The site on this HPF/RaiA family ribosome-associated protein from Comamonadaceae poses a mixed chemical problem. Its β-sheet exposes greasy side chains and backbone groups that need hydrogen-bond partners, while the neighbouring helix is rich in arginine. A binder has to cover the nonpolar surface without stranding the polar groups. All structures and outcomes here are computed by a structure prediction model, so real binding may differ.

Target: MQVIFESRHPQGGALREEALQRVRFVLRRLGAVVPRAKVMFTDINGPRGGVDKHCLLEVKTEKSGVLVISSLASDWRTALDEGLERLVRALTRTLHRQQKPVRGRLVKQDTETL

Starting 84-residue minibinder: MSKEEIVWEVFEELSKTELGKELRDKKIIKKIKVYELDDGIEIILPKKLVGDSDFLNAFVRLYMEYAGEDYKEPFTFIPMEIEQ

A model of the two together, with the target as the first chain:
Amino acid sequence: MQVIFESRHPQGGALREEALQRVRFVLRRLGAVVPRAKVMFTDINGPRGGVDKHCLLEVKTEKSGVLVISSLASDWRTALDEGLERLVRALTRTLHRQQKPVRGRLVKQDTETL
Amino acid sequence: MSKEEIVWEVFEELSKTELGKELRDKKIIKKIKVYELDDGIEIILPKKLVGDSDFLNAFVRLYMEYAGEDYKEPFTFIPMEIEQ
């Protein structure tokens, strides 16, 4: 998996190696379906301040094209972690849509085995 | 005002800029979908816009300005899968 990091803020850029390691770790099991990922840190001037660190996570999938998660937090580490969590959920939904679903409930189940 | 309505106002504002000039095309606007999910907002966009980080950054910035107290909204941008 190729991981690309960009930051439009110098302090965000200082987190480059940590961000790359975290993305590679979280997405390591998805490398066969995600050959490329990109992380971008920006500082967005919000109306209230305090919650203004923006993380874009772009992944290129082999079958579904590009998917991008946008997340905001008071610091880039938190924005990245929350973004990665949402990215994994979004990828899981996309991969399951490419399978023929068995007729049933896809909303929630009161009993589940593994 | 719903979160979806805020998204559409942001798109209208972006259409006035160079970054969002594709949003001036009514055929593109008709294909855009916005879904309010439990864990954020999912937006179906043309592949070119999903891959344009400058556009996405401008979108998020403007959404924060319009939403005010709700500006922490996470987004998932997905390319249109019209021609498989």

Initially, binder strand 3 pairs with the target's sheet, helix 4 lies on the sheet's face, and acidic side chains meet the arginines. Each candidate is made from the incumbent, the best design so far, and compared with it. Mutations always refer to the binder.

## Candidate 1

E42R/F77W leaves predicted affinity about level. On strand 2, the charge reversal removes a salt bridge to target R93. On strand 3, tryptophan keeps phenylalanine's packing and backbone pairing with target V68 and adds a hydrogen bond to S70. Gain and loss may cancel, and the starting design stays.

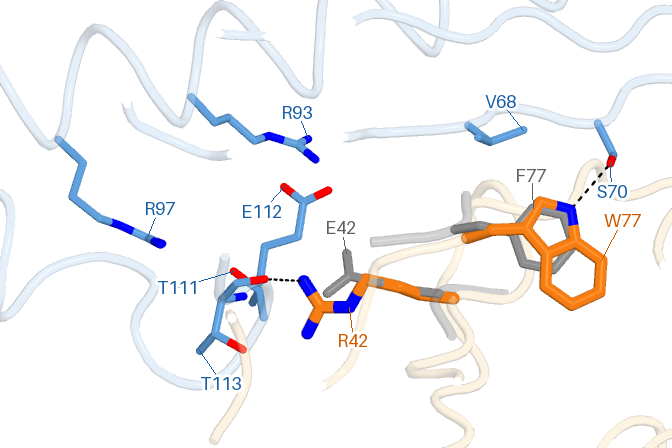
F77W and E42R near target V68, S70, R93 and R97, with old side chains gray, new ones orange and target residues blue. Only one of the repeated predictions is pictured each time, with dashes for its possible hydrogen bonds; the discussion ignores those that don't recur across predictions.

## Candidate 2

S53M/P79L is about equal by the score and is not kept. Methionine on helix 4 reaches target L56 as well as M40, while position 79 on strand 3 moves from target V66 to V68. Binder F75 switches its backbone partner from target S70 to L72, so the strand slips by two residues without evident benefit.

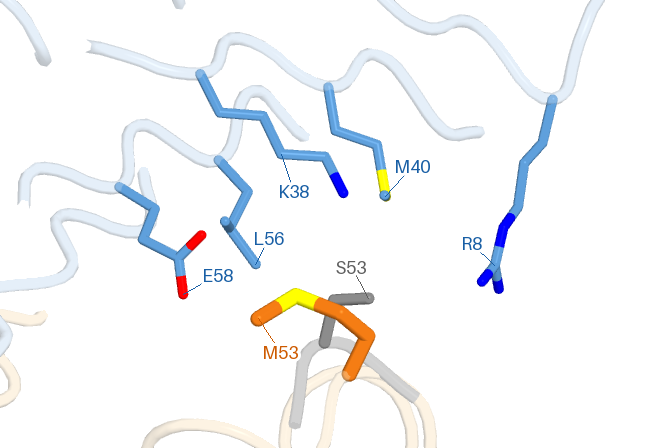
S53M beside target R8, M40 and L56.

## Candidate 3

With L37G/E81D, predicted affinity is essentially unchanged, so the incumbent stands. Binder L37 on strand 1 and E81 in the tail only graze target R93 and S64, respectively, and neither replacement holds a contact. There is probably little to lose.

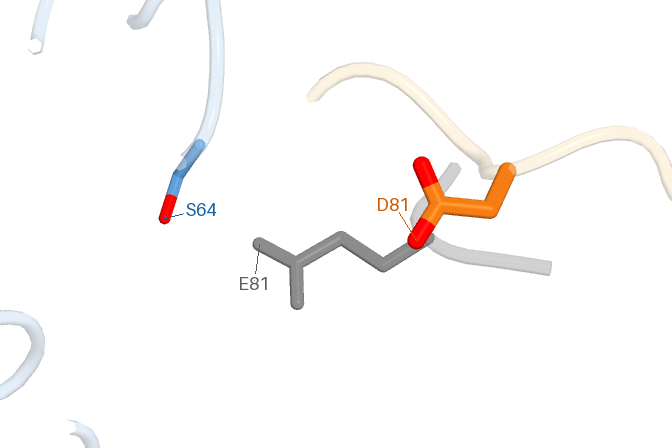
E81D near target S64.

## Candidate 4

Predicted affinity rises with M64R/P79A, which becomes the incumbent. On helix 4, methionine's packing against target I44 and L72 gives way to an arginine hydrogen bond to the backbone of target V51. Alanine at 79 still touches target V66 and now pairs with its backbone too. Unlike proline, alanine has an amide NH to donate, which plausibly extends the strand pairing, though neither mutation is tested alone.

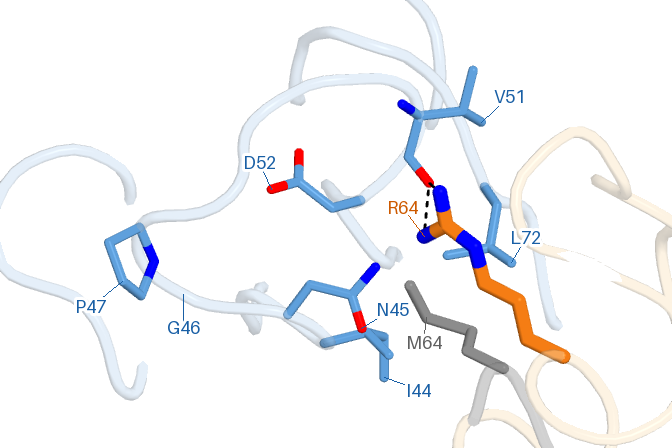
M64R among target I44, V51, D52 and L72.

## Candidate 5

L56Y/R64P is less likely to bind, by the model. Tyrosine retains leucine's contact with target V68, but proline gives up the hydrogen bond to target V51, and the binder shifts. Both sit in helix 4, where proline could distort the backbone and the larger ring could crowd the interface.

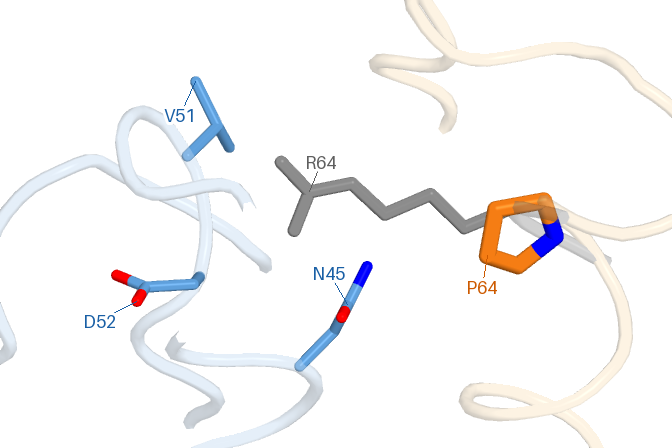
R64P near target N45, V51 and D52.

## Candidate 6

E81Y lowers predicted affinity. The tail glutamate has no lasting partner, whereas tyrosine rests on target G65. The binder moves, however, losing the backbone hydrogen bonds from its D39 to target R86 and its F75 to target S70. The new contact seems a poor trade for them.

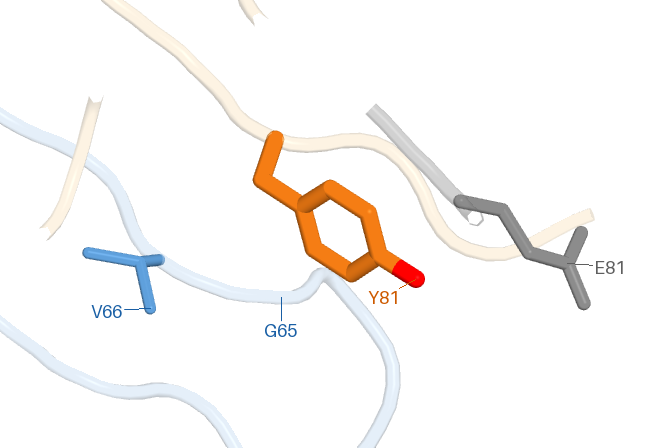
E81Y by target G65 and V66, with the old binder overlaid on the new pose.

## Candidate 7

L56F is inferior by the score. Leucine on helix 4 contacts target V68, and phenylalanine adds the target's own L56. Yet binder K47, V50 and T76 lose packing against target V66, V68 and L67, respectively. The same losses accompany tyrosine here, suggesting that an aromatic ring pushes its neighbours off the sheet.

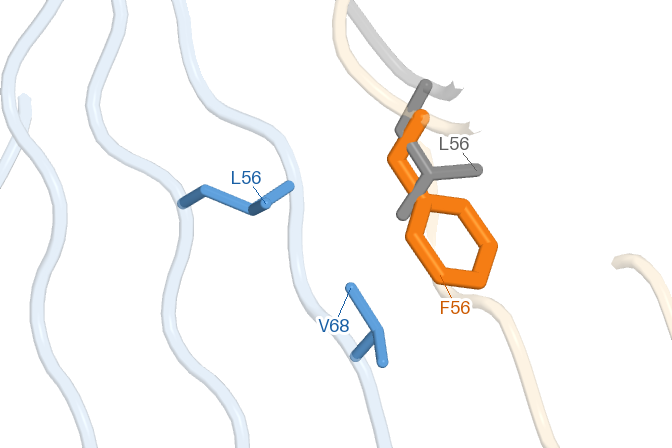
Binder L56F against target L56 and V68.

## Candidate 8

For E42P/F75W, predicted affinity falls sharply. Proline in strand 2 removes the salt bridge to target R93. Tryptophan in strand 3 only brushes target S70 and S71, where phenylalanine both packs and pairs with S70, and the binder shifts. Since candidate 1 tolerates losing that salt bridge, backbone disruption or the oversized ring is the likelier cause.

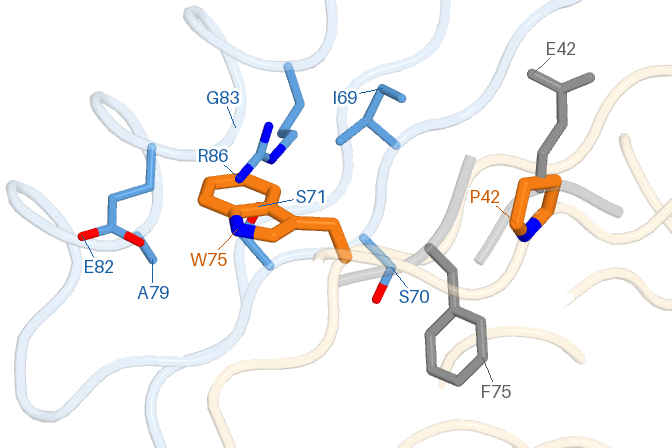
F75W and E42P, with target I69, S70, S71 and R86.

## Candidate 9

F77L makes the design much less likely to bind, by the model. Phenylalanine packs against target V68 and pairs with its backbone, while leucine scarcely reaches it and the binder slides. Given that tryptophan preserves both contacts, a broad aromatic face appears to hold strand 3 in place.

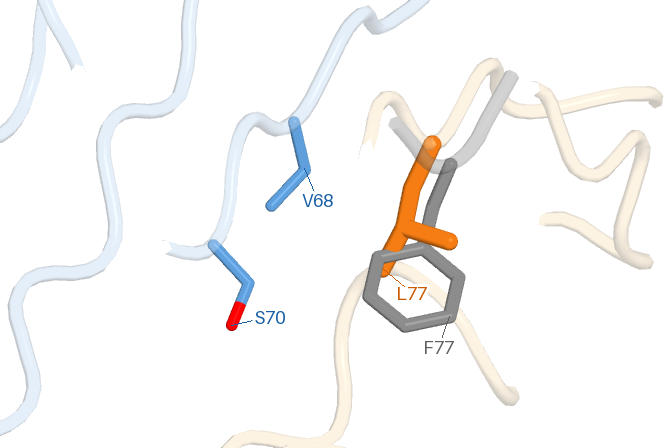
F77L opposite target V68 and S70.

## Candidate 10

E83L increases predicted affinity and is carried forward. Neither side chain at this tail position holds a target contact, so direct interactions don't explain it. Neighbouring binder I82 gains packing on target T94, although binder D39 loses a salt bridge to target R86 and binder V60 leaves target L72. Removing the charge may let the tail settle differently.

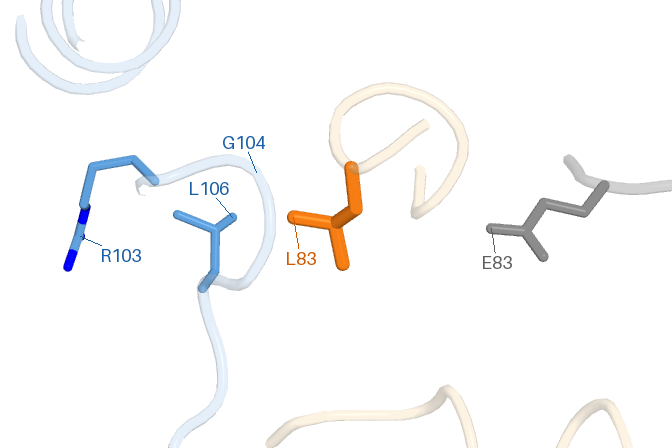
E83L with target R103, G104 and L106, the old binder overlaid on the new pose.

## Candidate 11

E22L makes no appreciable difference to predicted affinity and is dropped. This loop position is off the interface before and after. Binder D39 regains its salt bridge to target R86, with no apparent benefit.

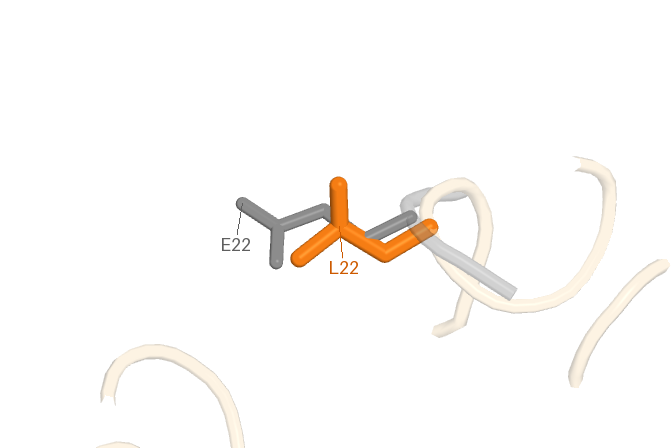
E22L, with no target residue close enough to draw.

## Candidate 12

Predicted affinity is lower for N57D/I82V. Aspartate on helix 4 keeps asparagine's hydrogen bond to target H54 and adds one to T42. In the tail, the shorter valine keeps target S64 but exchanges T94 for G65. Losing reach to the target's helix may matter, as may the new charge.

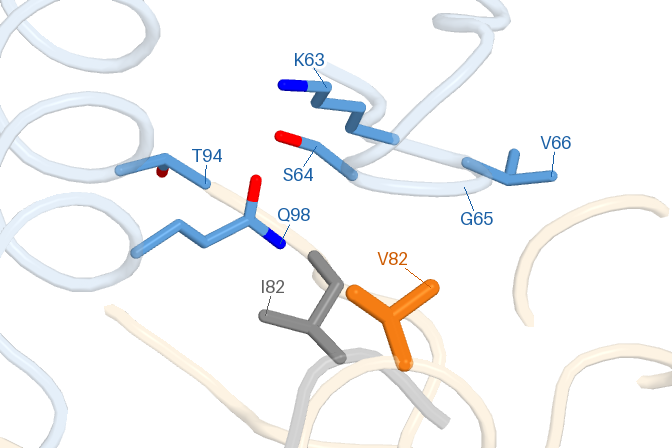
I82V among target S64, G65 and T94.

## Candidate 13

By the score, V50M is inferior. Valine on helix 3 covers target V66 and V68. Methionine also reaches target L67, but binder T76 loses its contact with that residue. The longer, more flexible side chain may simply displace existing packing.

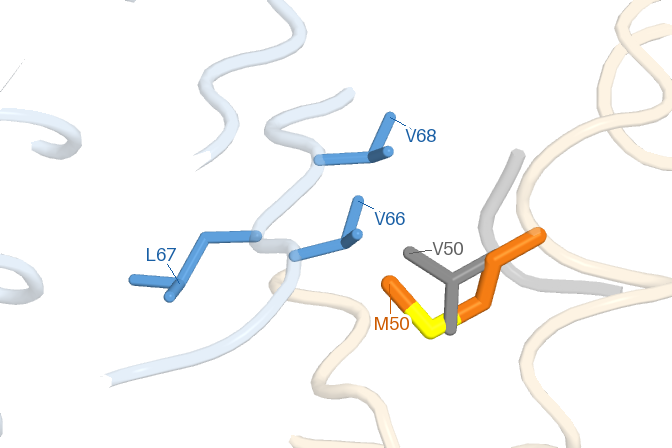
V50M over target V66, L67 and V68.

## Candidate 14

N57D alone decreases predicted affinity greatly. The hydrogen bond to target H54 disappears, and the binder docks differently, with aspartate against target I44 and N45. A neutral amide probably suits this spot because it can donate a hydrogen bond and costs less to bury. Candidate 12 shows that aspartate can reach H54, but why it suffers less there is unclear.

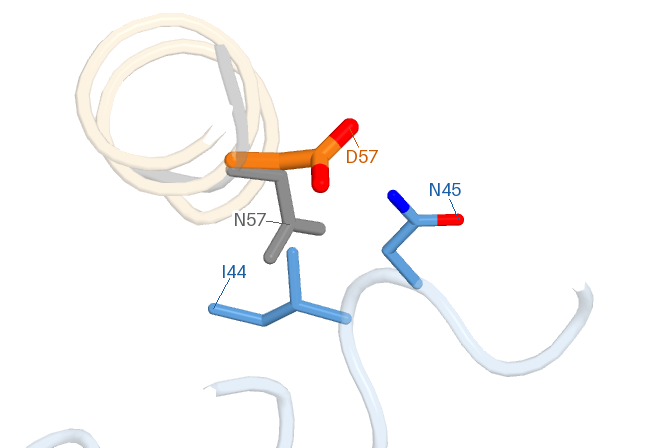
N57D by target I44 and N45, with the old binder overlaid on the new pose.

## Candidate 15

With D54Q, predicted affinity falls. Aspartate on helix 4 forms a salt bridge with target R8, whereas neutral glutamine finds no stable partner and the binder adopts another pose. The charge pair may help orient the helix.

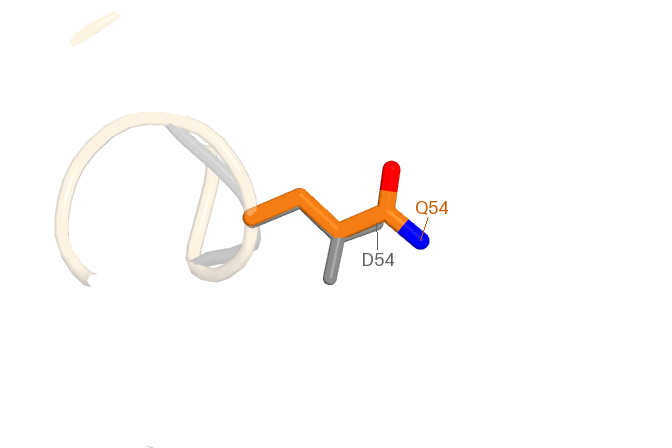
D54Q with the old binder overlaid on the new pose and no target residue near enough to draw.

## Candidate 16

F11L/N57D is far inferior by the score. Position 11 in helix 1 stays off the target, while aspartate again abandons target H54 for I44. As the binder shifts, its R64 and K72 lose target V51, and its F77 loses packing on target V68. N57D does similar damage alone, so F11L need not be responsible.

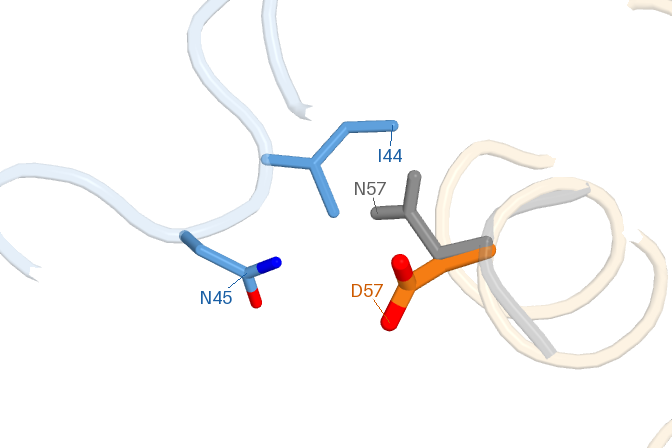
N57D near target I44 and N45, with the old binder superimposed on the new pose.

## Candidate 17

M80F/I82V is less likely to bind, by the model. In the tail, phenylalanine reaches target S64, L67 and T94, where methionine has no lasting contact. Valine loses isoleucine's packing on S64 and T94, and the binder sits differently. Both candidates containing I82V fare worse, though neither isolates it.

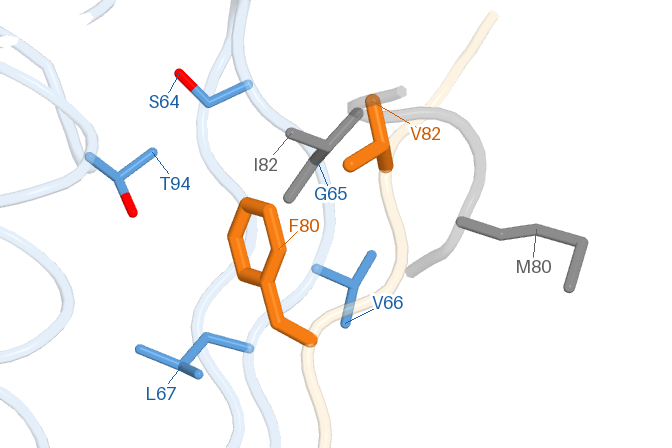
I82V and M80F around target S64, G65, L67 and T94.

## Candidate 18

Predicted affinity holds roughly steady with D54L/R64H, so the incumbent remains. Helix 4 loses its salt bridge to target R8 and its hydrogen bond to target V51. In the shifted pose, histidine meets target P47 and binder R61 bonds to the backbone of target N45. These may compensate, so neither lost contact looks indispensable.

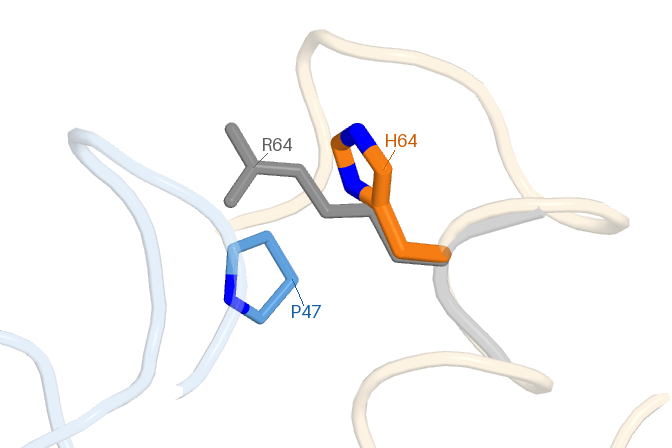
R64H beside target P47, with the old binder overlaid on the new pose.

## What this target wants

The best design is candidate 10, carrying M64R/P79A/E83L, and its predicted affinity is much higher than the starting design's.

Final sequence: MSKEEIVWEVFEELSKTELGKELRDKKIIKKIKVYELDDGIEIILPKKLVGDSDFLNAFVRLYREYAGEDYKEPFTFIAMEILQ

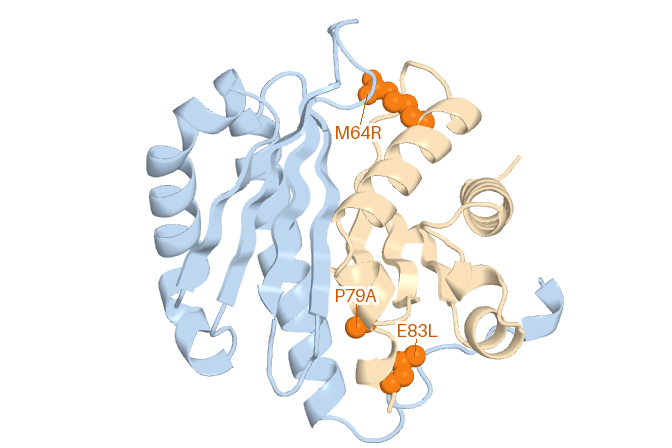
The final complex, with the target pale blue, the binder pale orange and side chains that differ from the start as orange spheres.

The predictions favor a binder strand that extends the target's sheet, with F75, F77 and A79 pairing with target S70, V68 and V66. Position 77 appears to need an aromatic ring, and phenylalanine at 75 and a free backbone NH at 79 belong to the best arrangement.

On the sheet's face, they favor compact aliphatic residues at binder 50 and 56, and neutral N57 opposite target H54. Around the rim, binder D39, E42 and D54 meet target arginines and binder R64 bonds to a target loop, although the last three can be replaced in some combinations. The tail does best with I82 against target T94 and leucine at 83.

The models argue against aspartate at 57, leucine at 77, and extra bulk at 50, 56 or 81, and less directly against proline at 42 or 64. An added contact often comes at the expense of existing packing or strand pairing.